# Shaping a nanobody against a bacterial HPr protein

Our target is a bacterial phosphocarrier protein of the HPr family.

Target sequence: MALRRPGRRSWQRRVGDPALPRRAVAGRLSRPLEEGAILLERDLQVVNAKGLHLRAASELVKLTSALDCKVTLSNGIIEVDGKSILGVAALGAARGSSVRVRCEGEREAAALAEIAALFARGFYEDAP

Starting nanobody, numbered sequentially along the chain: QVQLQESGGGLVQAGGSLRLSCAASGNIISGNVPGWYRQAPGKERELVAGIGARGTTFYADSVKGRFTISRDNAKNTVYLQMNSLKPEDTAVYYCAVYLLRRFGYGKTYEYWGQGTQVTVSS

Computed backbone of the complex, before any changes:
Amino acid sequence: MALRRPGRRSWQRRVGDPALPRRAVAGRLSRPLEEGAILLERDLQVVNAKGLHLRAASELVKLTSALDCKVTLSNGIIEVDGKSILGVAALGAARGSSVRVRCEGEREAAALAEIAALFARGFYEDAP
Amino acid sequence: QVQLQESGGGLVQAGGSLRLSCAASGNIISGNVPGWYRQAPGKERELVAGIGARGTTFYADSVKGRFTISRDNAKNTVYLQMNSLKPEDTAVYYCAVYLLRRFGYGKTYEYWGQGTQVTVSS
């Protein structure tokens, strides 16, 4: 009765990729860079008029600080900690630009969905 | 080990001015994102000013027009000029520097000073 957790340590070699030795062609696309952590990424649009300025950054960090997963934002040039107001404000994402949001850890899908909803609402800025 | 040291806080009458300084022990101001946070008693910490990656300054609405952030890269120092001070500006002010580098190395990407008290009397 061996304890078996194949999902965590079951990276299997896969044959067929000539860029690696034939014996080590495991699912390269499925191999996480971390210790098996799940990564979800989405590109989210900035829709509010002022973009990710300081108040919008504050709203985002209010949400992300309550999340248990690691949150990373990118504008394609720099990456910032999504839980740092200074970092998020420094990202400088304007209206109409795209922000890549990456969530890592437990409940990453729910976390990303909440962040996406906040982006879609324009950080509550353009509502009356 | 980089350290940030704030100075220039103190007691000032409403309408007065103060200039805060933040000296870094290492060369971390140039090319990174310095900023000033504040925290009043019983309130959450808030970011009041910063200098973005491309050199653009940004401010909280409550201080815009009254506070000016600047830096001197040669001296590894960040400043906050605070004019037209009001009693609601009373807080501990913290310098911070967010490092623009790869995230996830197990280190914090943001360095903090220990804070300096600013008290504005009516």

Every verdict on binding here is a prediction, with structures and outcomes alike computed rather than measured.

## 1. Phe103 to Leu

We begin in the nanobody's CDR3 with Phe103 to Leu, which is predicted to leave binding about the same. Phenylalanine has no lasting contact here. With leucine the binder shifts, resting against the target's Gly76 and Glu79 and forming a backbone hydrogen bond with Ile77. These contacts bring no clear gain, so the starting design remains our reference.

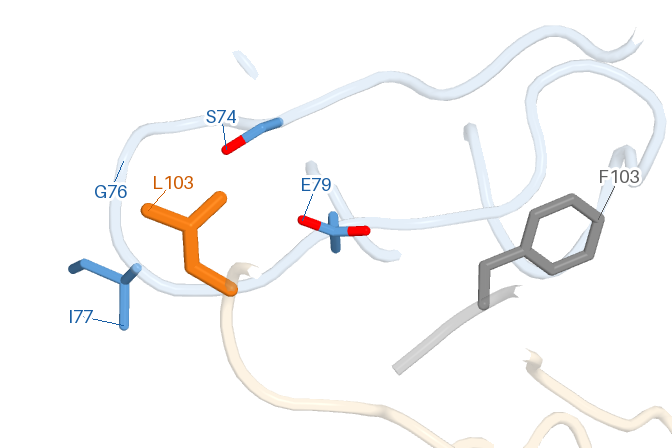
Phe103 to Leu beside target Gly76, Ile77 and Glu79, with the old side chain gray, the new one orange and target residues blue. Each close-up shows one of several predicted models, with close polar atoms joined by dashes; the text counts only contacts that most of the models share.

## 2. Gly50 to Asp

In CDR2, Gly50 to Asp is predicted to impair binding severely. The glycine just grazes the target's Leu86, and the mutant cannot be placed reliably. A charged side chain probably fits poorly so close to a hydrophobic one.

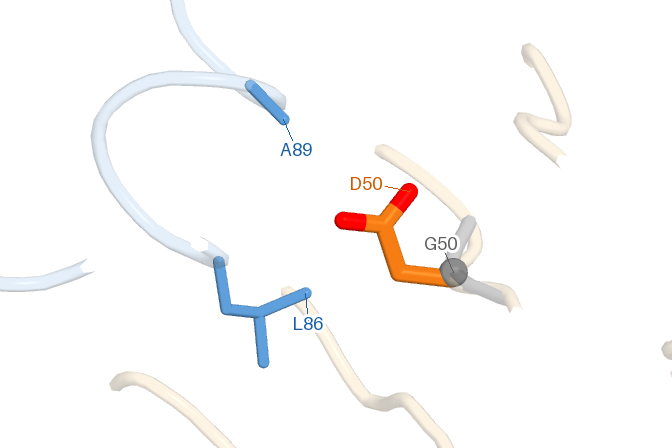
Gly50 to Asp, with target Leu86 and Ala89.

## 3. Phe58 to Leu, Leu100 to Trp, Phe103 to Leu

Now we combine Phe58 to Leu in CDR2 with Leu100 to Trp and Phe103 to Leu in CDR3. The set is predicted to impair binding greatly. In the reference, Phe58 covers the target's Leu86, Ala89 and Ala90, while Leu100 meets Ile78. The mutant yields no trustworthy complex. Since Leu103 is tolerated alone, suspicion falls on shrinking position 58 or enlarging position 100.

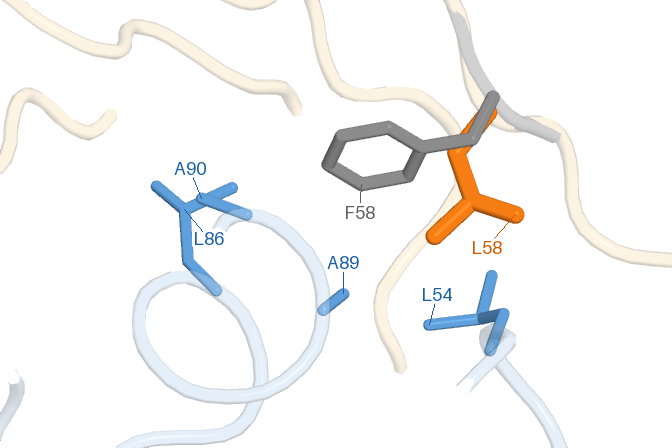
Phe58 to Leu, with target Leu54, Leu86, Ala89 and Ala90.

## 4. Phe103 to Val

Back in CDR3, Phe103 to Val is predicted to improve binding. The binder resettles, and valine makes the contacts we saw with leucine, including the backbone bond to target Ile77, but also reaches Ile78. Its short, branched side chain may fit better where this target loop runs into a strand. This mutant becomes the reference.

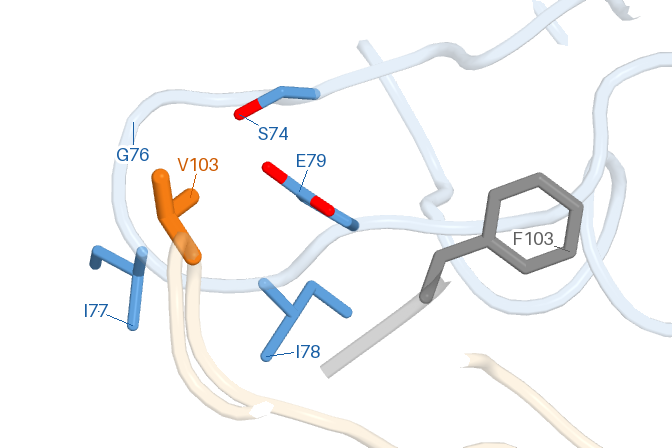
Phe103 to Val, with target Gly76, Ile77, Ile78 and Glu79.

## 5. Val33 to Tyr, Gly35 to Ser, Tyr109 to Arg

Take Val33 to Tyr and Gly35 to Ser in CDR1, plus Tyr109 to Arg in CDR3. Together they are predicted to impair binding sharply, and no dependable arrangement emerges. In the reference, Val33 lies against the target's Leu86 and Ala90, Gly35 skims Leu86, and Tyr109 has no regular partner. Crowding around Leu86 is plausible, though we cannot single out one change.

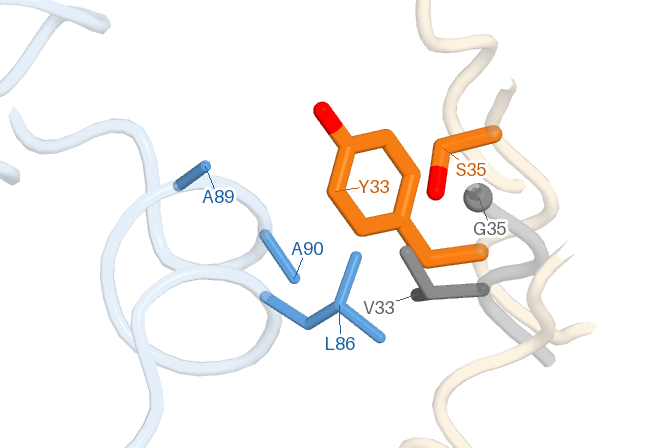
Val33 to Tyr and Gly35 to Ser, with target Leu86, Ala89 and Ala90.

## 6. Val103 to Pro, Lys107 to Arg, Tyr109 to Ala

With Val103 to Pro, Lys107 to Arg and Tyr109 to Ala, all in CDR3, predicted binding hardly moves, and we keep the reference. Positions 107 and 109 stay unengaged. Proline, which has no backbone NH, loses the hydrogen bond to target Ile77 and the contact with Gly76, yet still meets Ile77, Ile78 and Glu79. Alongside leucine and valine, this suggests that reaching Ile78 matters more than that bond.

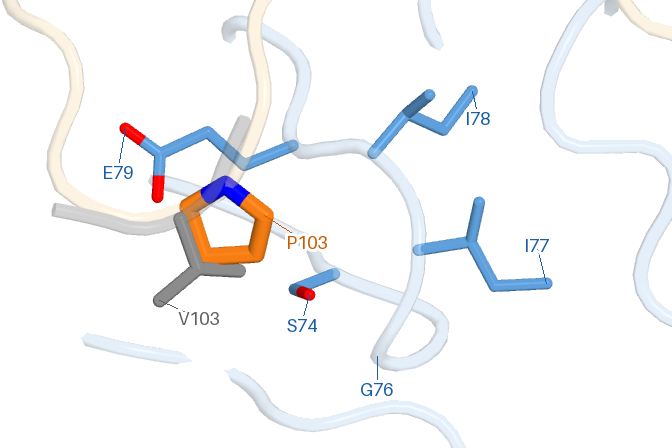
Val103 to Pro, with target Gly76 through Glu79.

## 7. Phe58 to Tyr, Leu99 to Ser, Gly106 to Ser

This mutant joins Phe58 to Tyr in CDR2 with Leu99 to Ser and Gly106 to Ser in CDR3, and is predicted to impair binding heavily. Tyr58 gains a hydrogen bond to the backbone of target Ala89 but leaves Leu86. As the binder moves, its Tyr98 also loses Leu86, and its Tyr37 loses Ile85. The new bond seems poor compensation for that hydrophobic packing. Neither serine holds the target, although either could reshape the loop.

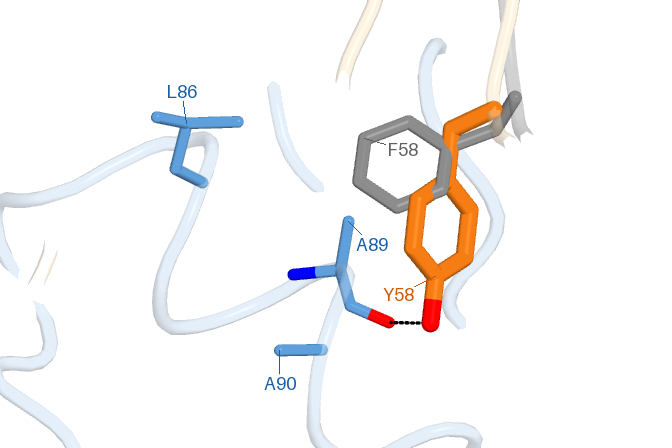
Phe58 to Tyr, with target Leu86, Ala89 and Ala90.

## 8. Tyr98 to Arg, Thr108 to Val, Tyr109 to Phe

What about Tyr98 to Arg, Thr108 to Val and Tyr109 to Phe in CDR3? They are predicted to impair binding drastically, leaving the binder's placement uncertain. Tyr98 normally spreads across the target's Val80, Asp81, Ser84, Leu86 and Gly87, and hydrogen-bonds to the Asp81 backbone. The other two residues make little or no contact, so losing that ring is the likeliest cause.

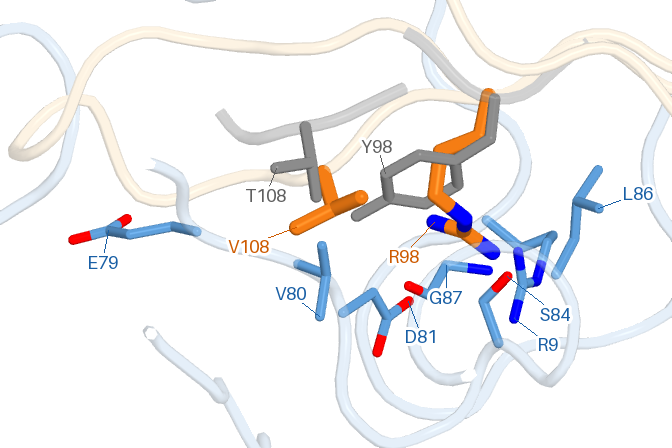
Tyr98 to Arg and Thr108 to Val, with target Glu79, Val80, Asp81, Ser84 and Leu86.

## 9. Tyr98 to Asp, Leu99 to Tyr, Tyr105 to Phe

In the same loop, Tyr98 to Asp, Leu99 to Tyr and Tyr105 to Phe are predicted to impair binding severely. There is no reliable complex to inspect, but of the original residues only Tyr98 consistently meets the target. Aspartate is probably too short to replace it, and would bring negative charge near the target's Asp81.

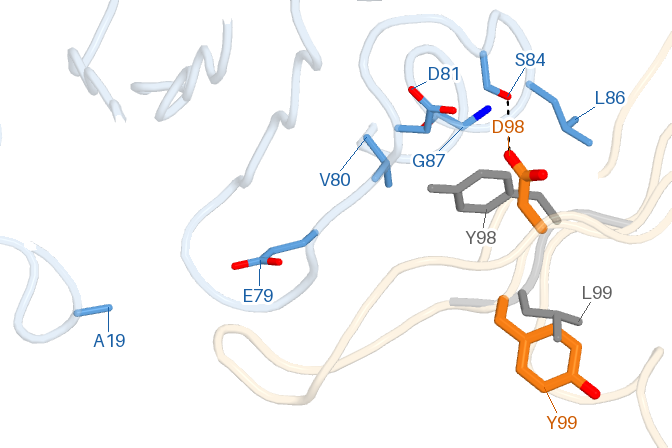
Tyr98 to Asp and Leu99 to Tyr, with target Val80, Asp81, Ser84 and Leu86.

## 10. Ile28 to Met, Phe58 to Leu, Tyr98 to Lys

Here each CDR takes a change: Ile28 to Met, Phe58 to Leu and Tyr98 to Lys. The combination is predicted to impair binding greatly, with no convincing placement. Ile28 has no stable contact, whereas both aromatic rings rest on target Leu86. Removing them presumably strips that patch, though neither loss is tested alone.

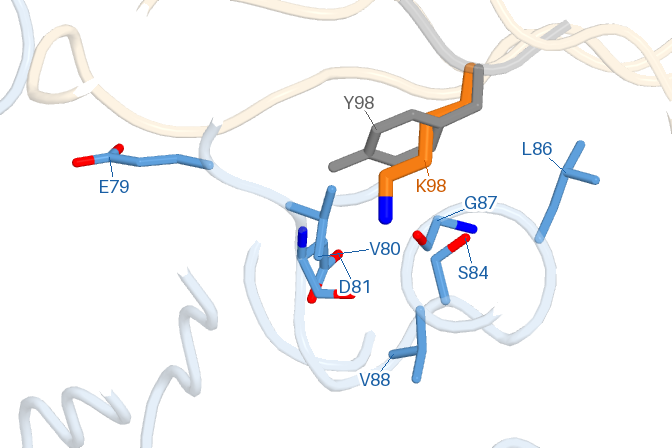
Tyr98 to Lys, with target Val80, Asp81, Ser84, Leu86 and Gly87.

## 11. Tyr109 to Val

On its own, Tyr109 to Val in CDR3 is predicted to make little difference to binding. Neither side chain engages the target consistently. A shift separates the binder's Val103 from target Glu79, apparently at little cost, and the reference stands.

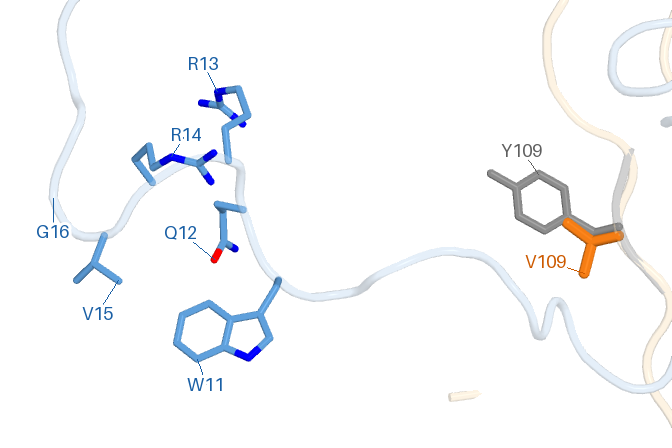
Tyr109 to Val, with target Trp11 through Gly16.

## 12. Ala96 to Lys

At the base of CDR3, Ala96 to Lys is predicted to impair binding. Alanine only brushes the target's Leu86, while lysine lies against it. However, the binder moves, and its Glu110 loses a hydrogen bond to target Ser84. Accommodating the longer chain seems to cost more than the added contact returns.

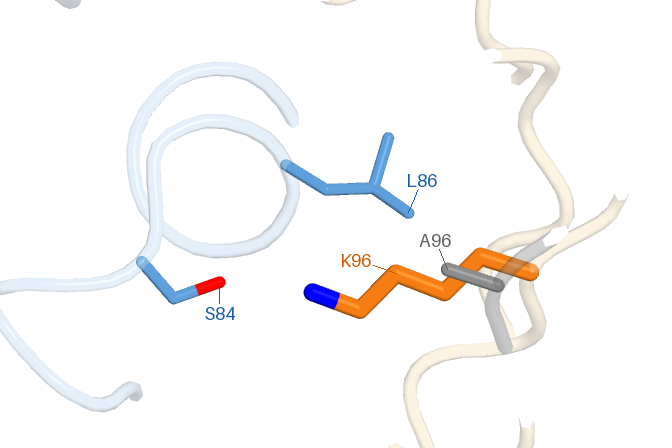
Ala96 to Lys, with target Ser84 and Leu86.

## 13. Gly35 to Gln

Turning to CDR1, Gly35 to Gln is predicted to impair binding by a wide margin. Where glycine scarcely reaches target Leu86, glutamine presses against it and hydrogen-bonds to its backbone. But consider the neighbours: the binder's Leu47 loses Ile85 and Leu86, and its Phe58 loses Leu86. Glutamine appears to wedge the hydrophobic surfaces apart.

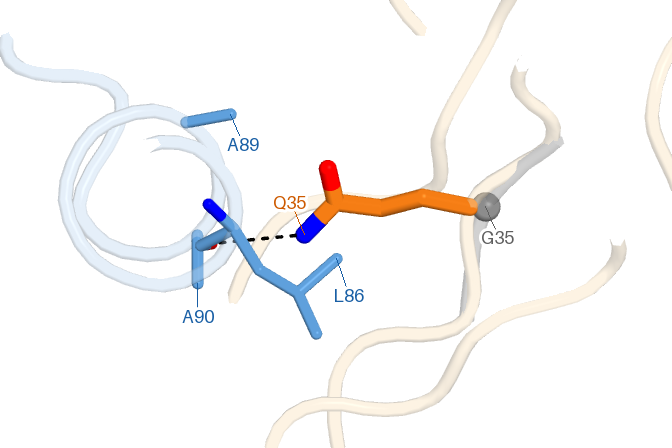
Gly35 to Gln, with target Leu86, Ala89 and Ala90.

## 14. Tyr59 to His, Arg101 to His, Tyr109 to Asn

Next come Tyr59 to His in CDR2, with Arg101 to His and Tyr109 to Asn in CDR3. Predicted binding stays level, so the reference is unchanged. Position 59 still grazes target Leu54, and position 101 keeps its backbone bond with Glu79, which need not depend on the side chain. Position 109 remains free. Elsewhere, the binder's Gly106 gains a backbone hydrogen bond to Glu79 and its Thr108 meets Asp81, perhaps offsetting Val103's loss of Glu79.

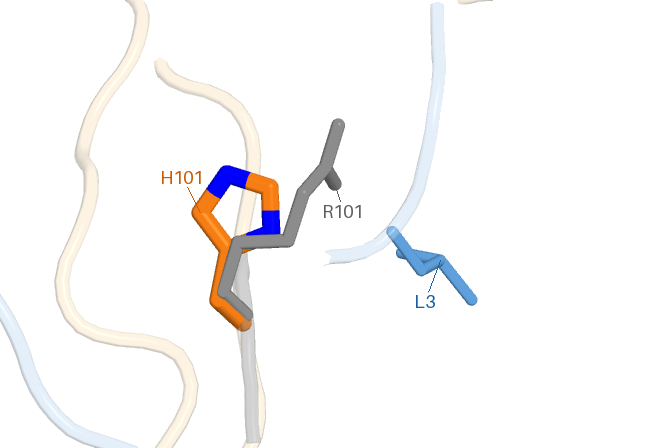
Arg101 to His, with target Leu3.

## 15. Gly52 to Leu, Leu99 to Val, Thr108 to Ser

Gly52 to Leu in CDR2, together with Leu99 to Val and Thr108 to Ser in CDR3, is predicted to improve binding. Leu52 newly brushes the target's Ala89 and Ala90, Ser108 adds a light touch on Val80, and position 99 stays unengaged. Meanwhile the binder's Val33 loses Ala90 and its Tyr37 loses Ile85. Leucine may extend the hydrophobic cover, but the contacts do not clearly explain the gain. All three changes enter the reference.

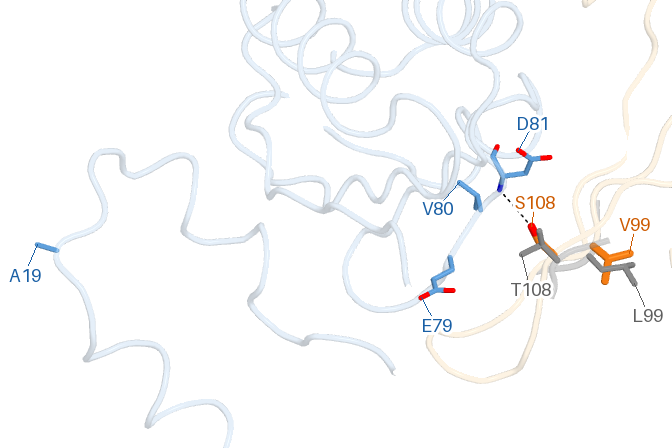
Thr108 to Ser and Leu99 to Val, with target Ala19, Glu79, Val80 and Asp81.

## 16. Pro34 to Ser, Lys107 to Glu, Tyr109 to Val

Now consider Pro34 to Ser in CDR1, with Lys107 to Glu and Tyr109 to Val in CDR3. These changes are predicted to improve binding. The binder's Lys107 sits near the target's Lys70, positive against positive, and glutamate turns that encounter into a salt bridge. This is an appealing explanation, though no mutant isolates it. Position 34 still skims target Leu86, Val109 lightly meets Arg13 and Val15, and the binder's Phe58 lets go of Leu86. We carry this mutant forward as the reference.

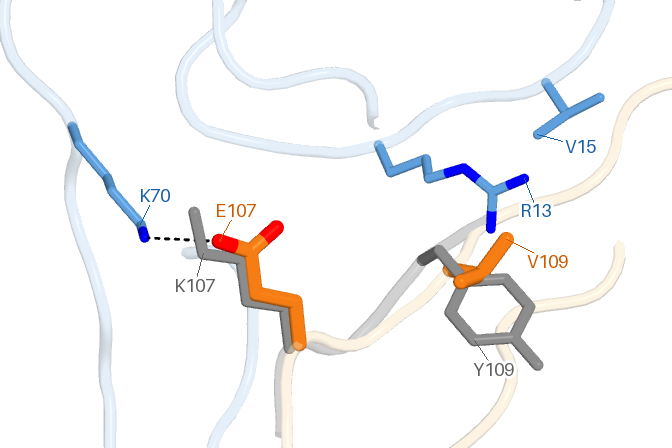
Lys107 to Glu and Tyr109 to Val, with target Arg13, Val15 and Lys70.

## 17. Ser108 to Tyr

In CDR3, Ser108 to Tyr is predicted to impair binding severely. Serine sits just within reach of the target's Glu79 and Asp81, and with tyrosine no reliable complex forms. There is probably too little room for a ring beside that strand.

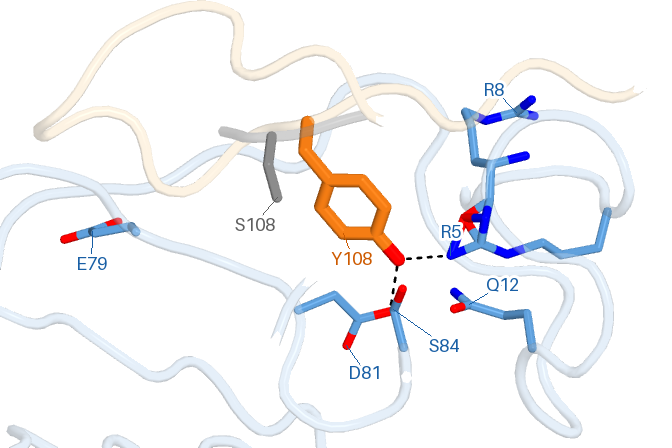
Ser108 to Tyr, with target Glu79, Asp81 and Ser84.

## What this target wants

Our best design is mutant 16, predicted to bind far better than the start. It carries Pro34 to Ser, Gly52 to Leu, Leu99 to Val, Phe103 to Val, Lys107 to Glu, Thr108 to Ser and Tyr109 to Val.

Final sequence: QVQLQESGGGLVQAGGSLRLSCAASGNIISGNVSGWYRQAPGKERELVAGILARGTTFYADSVKGRFTISRDNAKNTVYLQMNSLKPEDTAVYYCAVYVLRRVGYGESVEYWGQGTQVTVSS

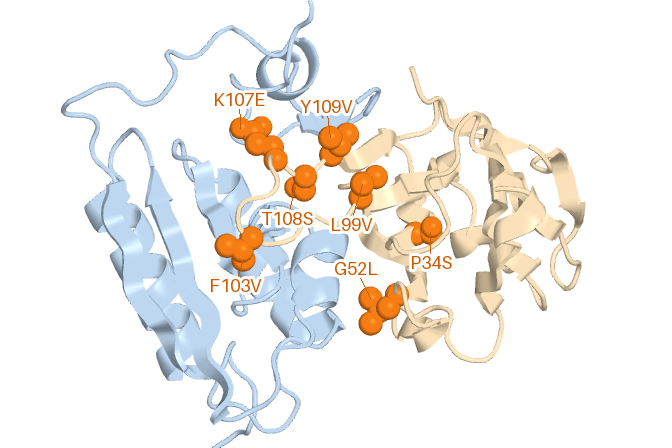
The final complex, with the target pale blue, the binder pale orange and side chains that differ from the start as orange spheres.

The predictions favor a hydrophobic cradle for the target's helical Leu54, Ile85, Leu86 and Ala89, built from the binder's Val33, Tyr37, Leu47, Leu52 and Phe58. Beside it, they favor Tyr98 spanning target Val80, Asp81 and Leu86, and Glu110 hydrogen-bonding to target Ser84.

Along CDR3, they favor backbone pairing from positions 101 and 103 to target Glu79 and Ile77, a compact hydrophobic residue at 103 that reaches Ile78, and probably an acidic residue at 107 facing Lys70. Position 109 tolerates variety.

They disfavor bulk or charge at the binder's small residues 35, 50 and 96, and a large ring at 108. Every mutant replacing Phe58 or Tyr98 also fares badly, although always with other changes present. In these models, a new contact is a poor bargain when it disturbs the broader packing around the target's Leu86.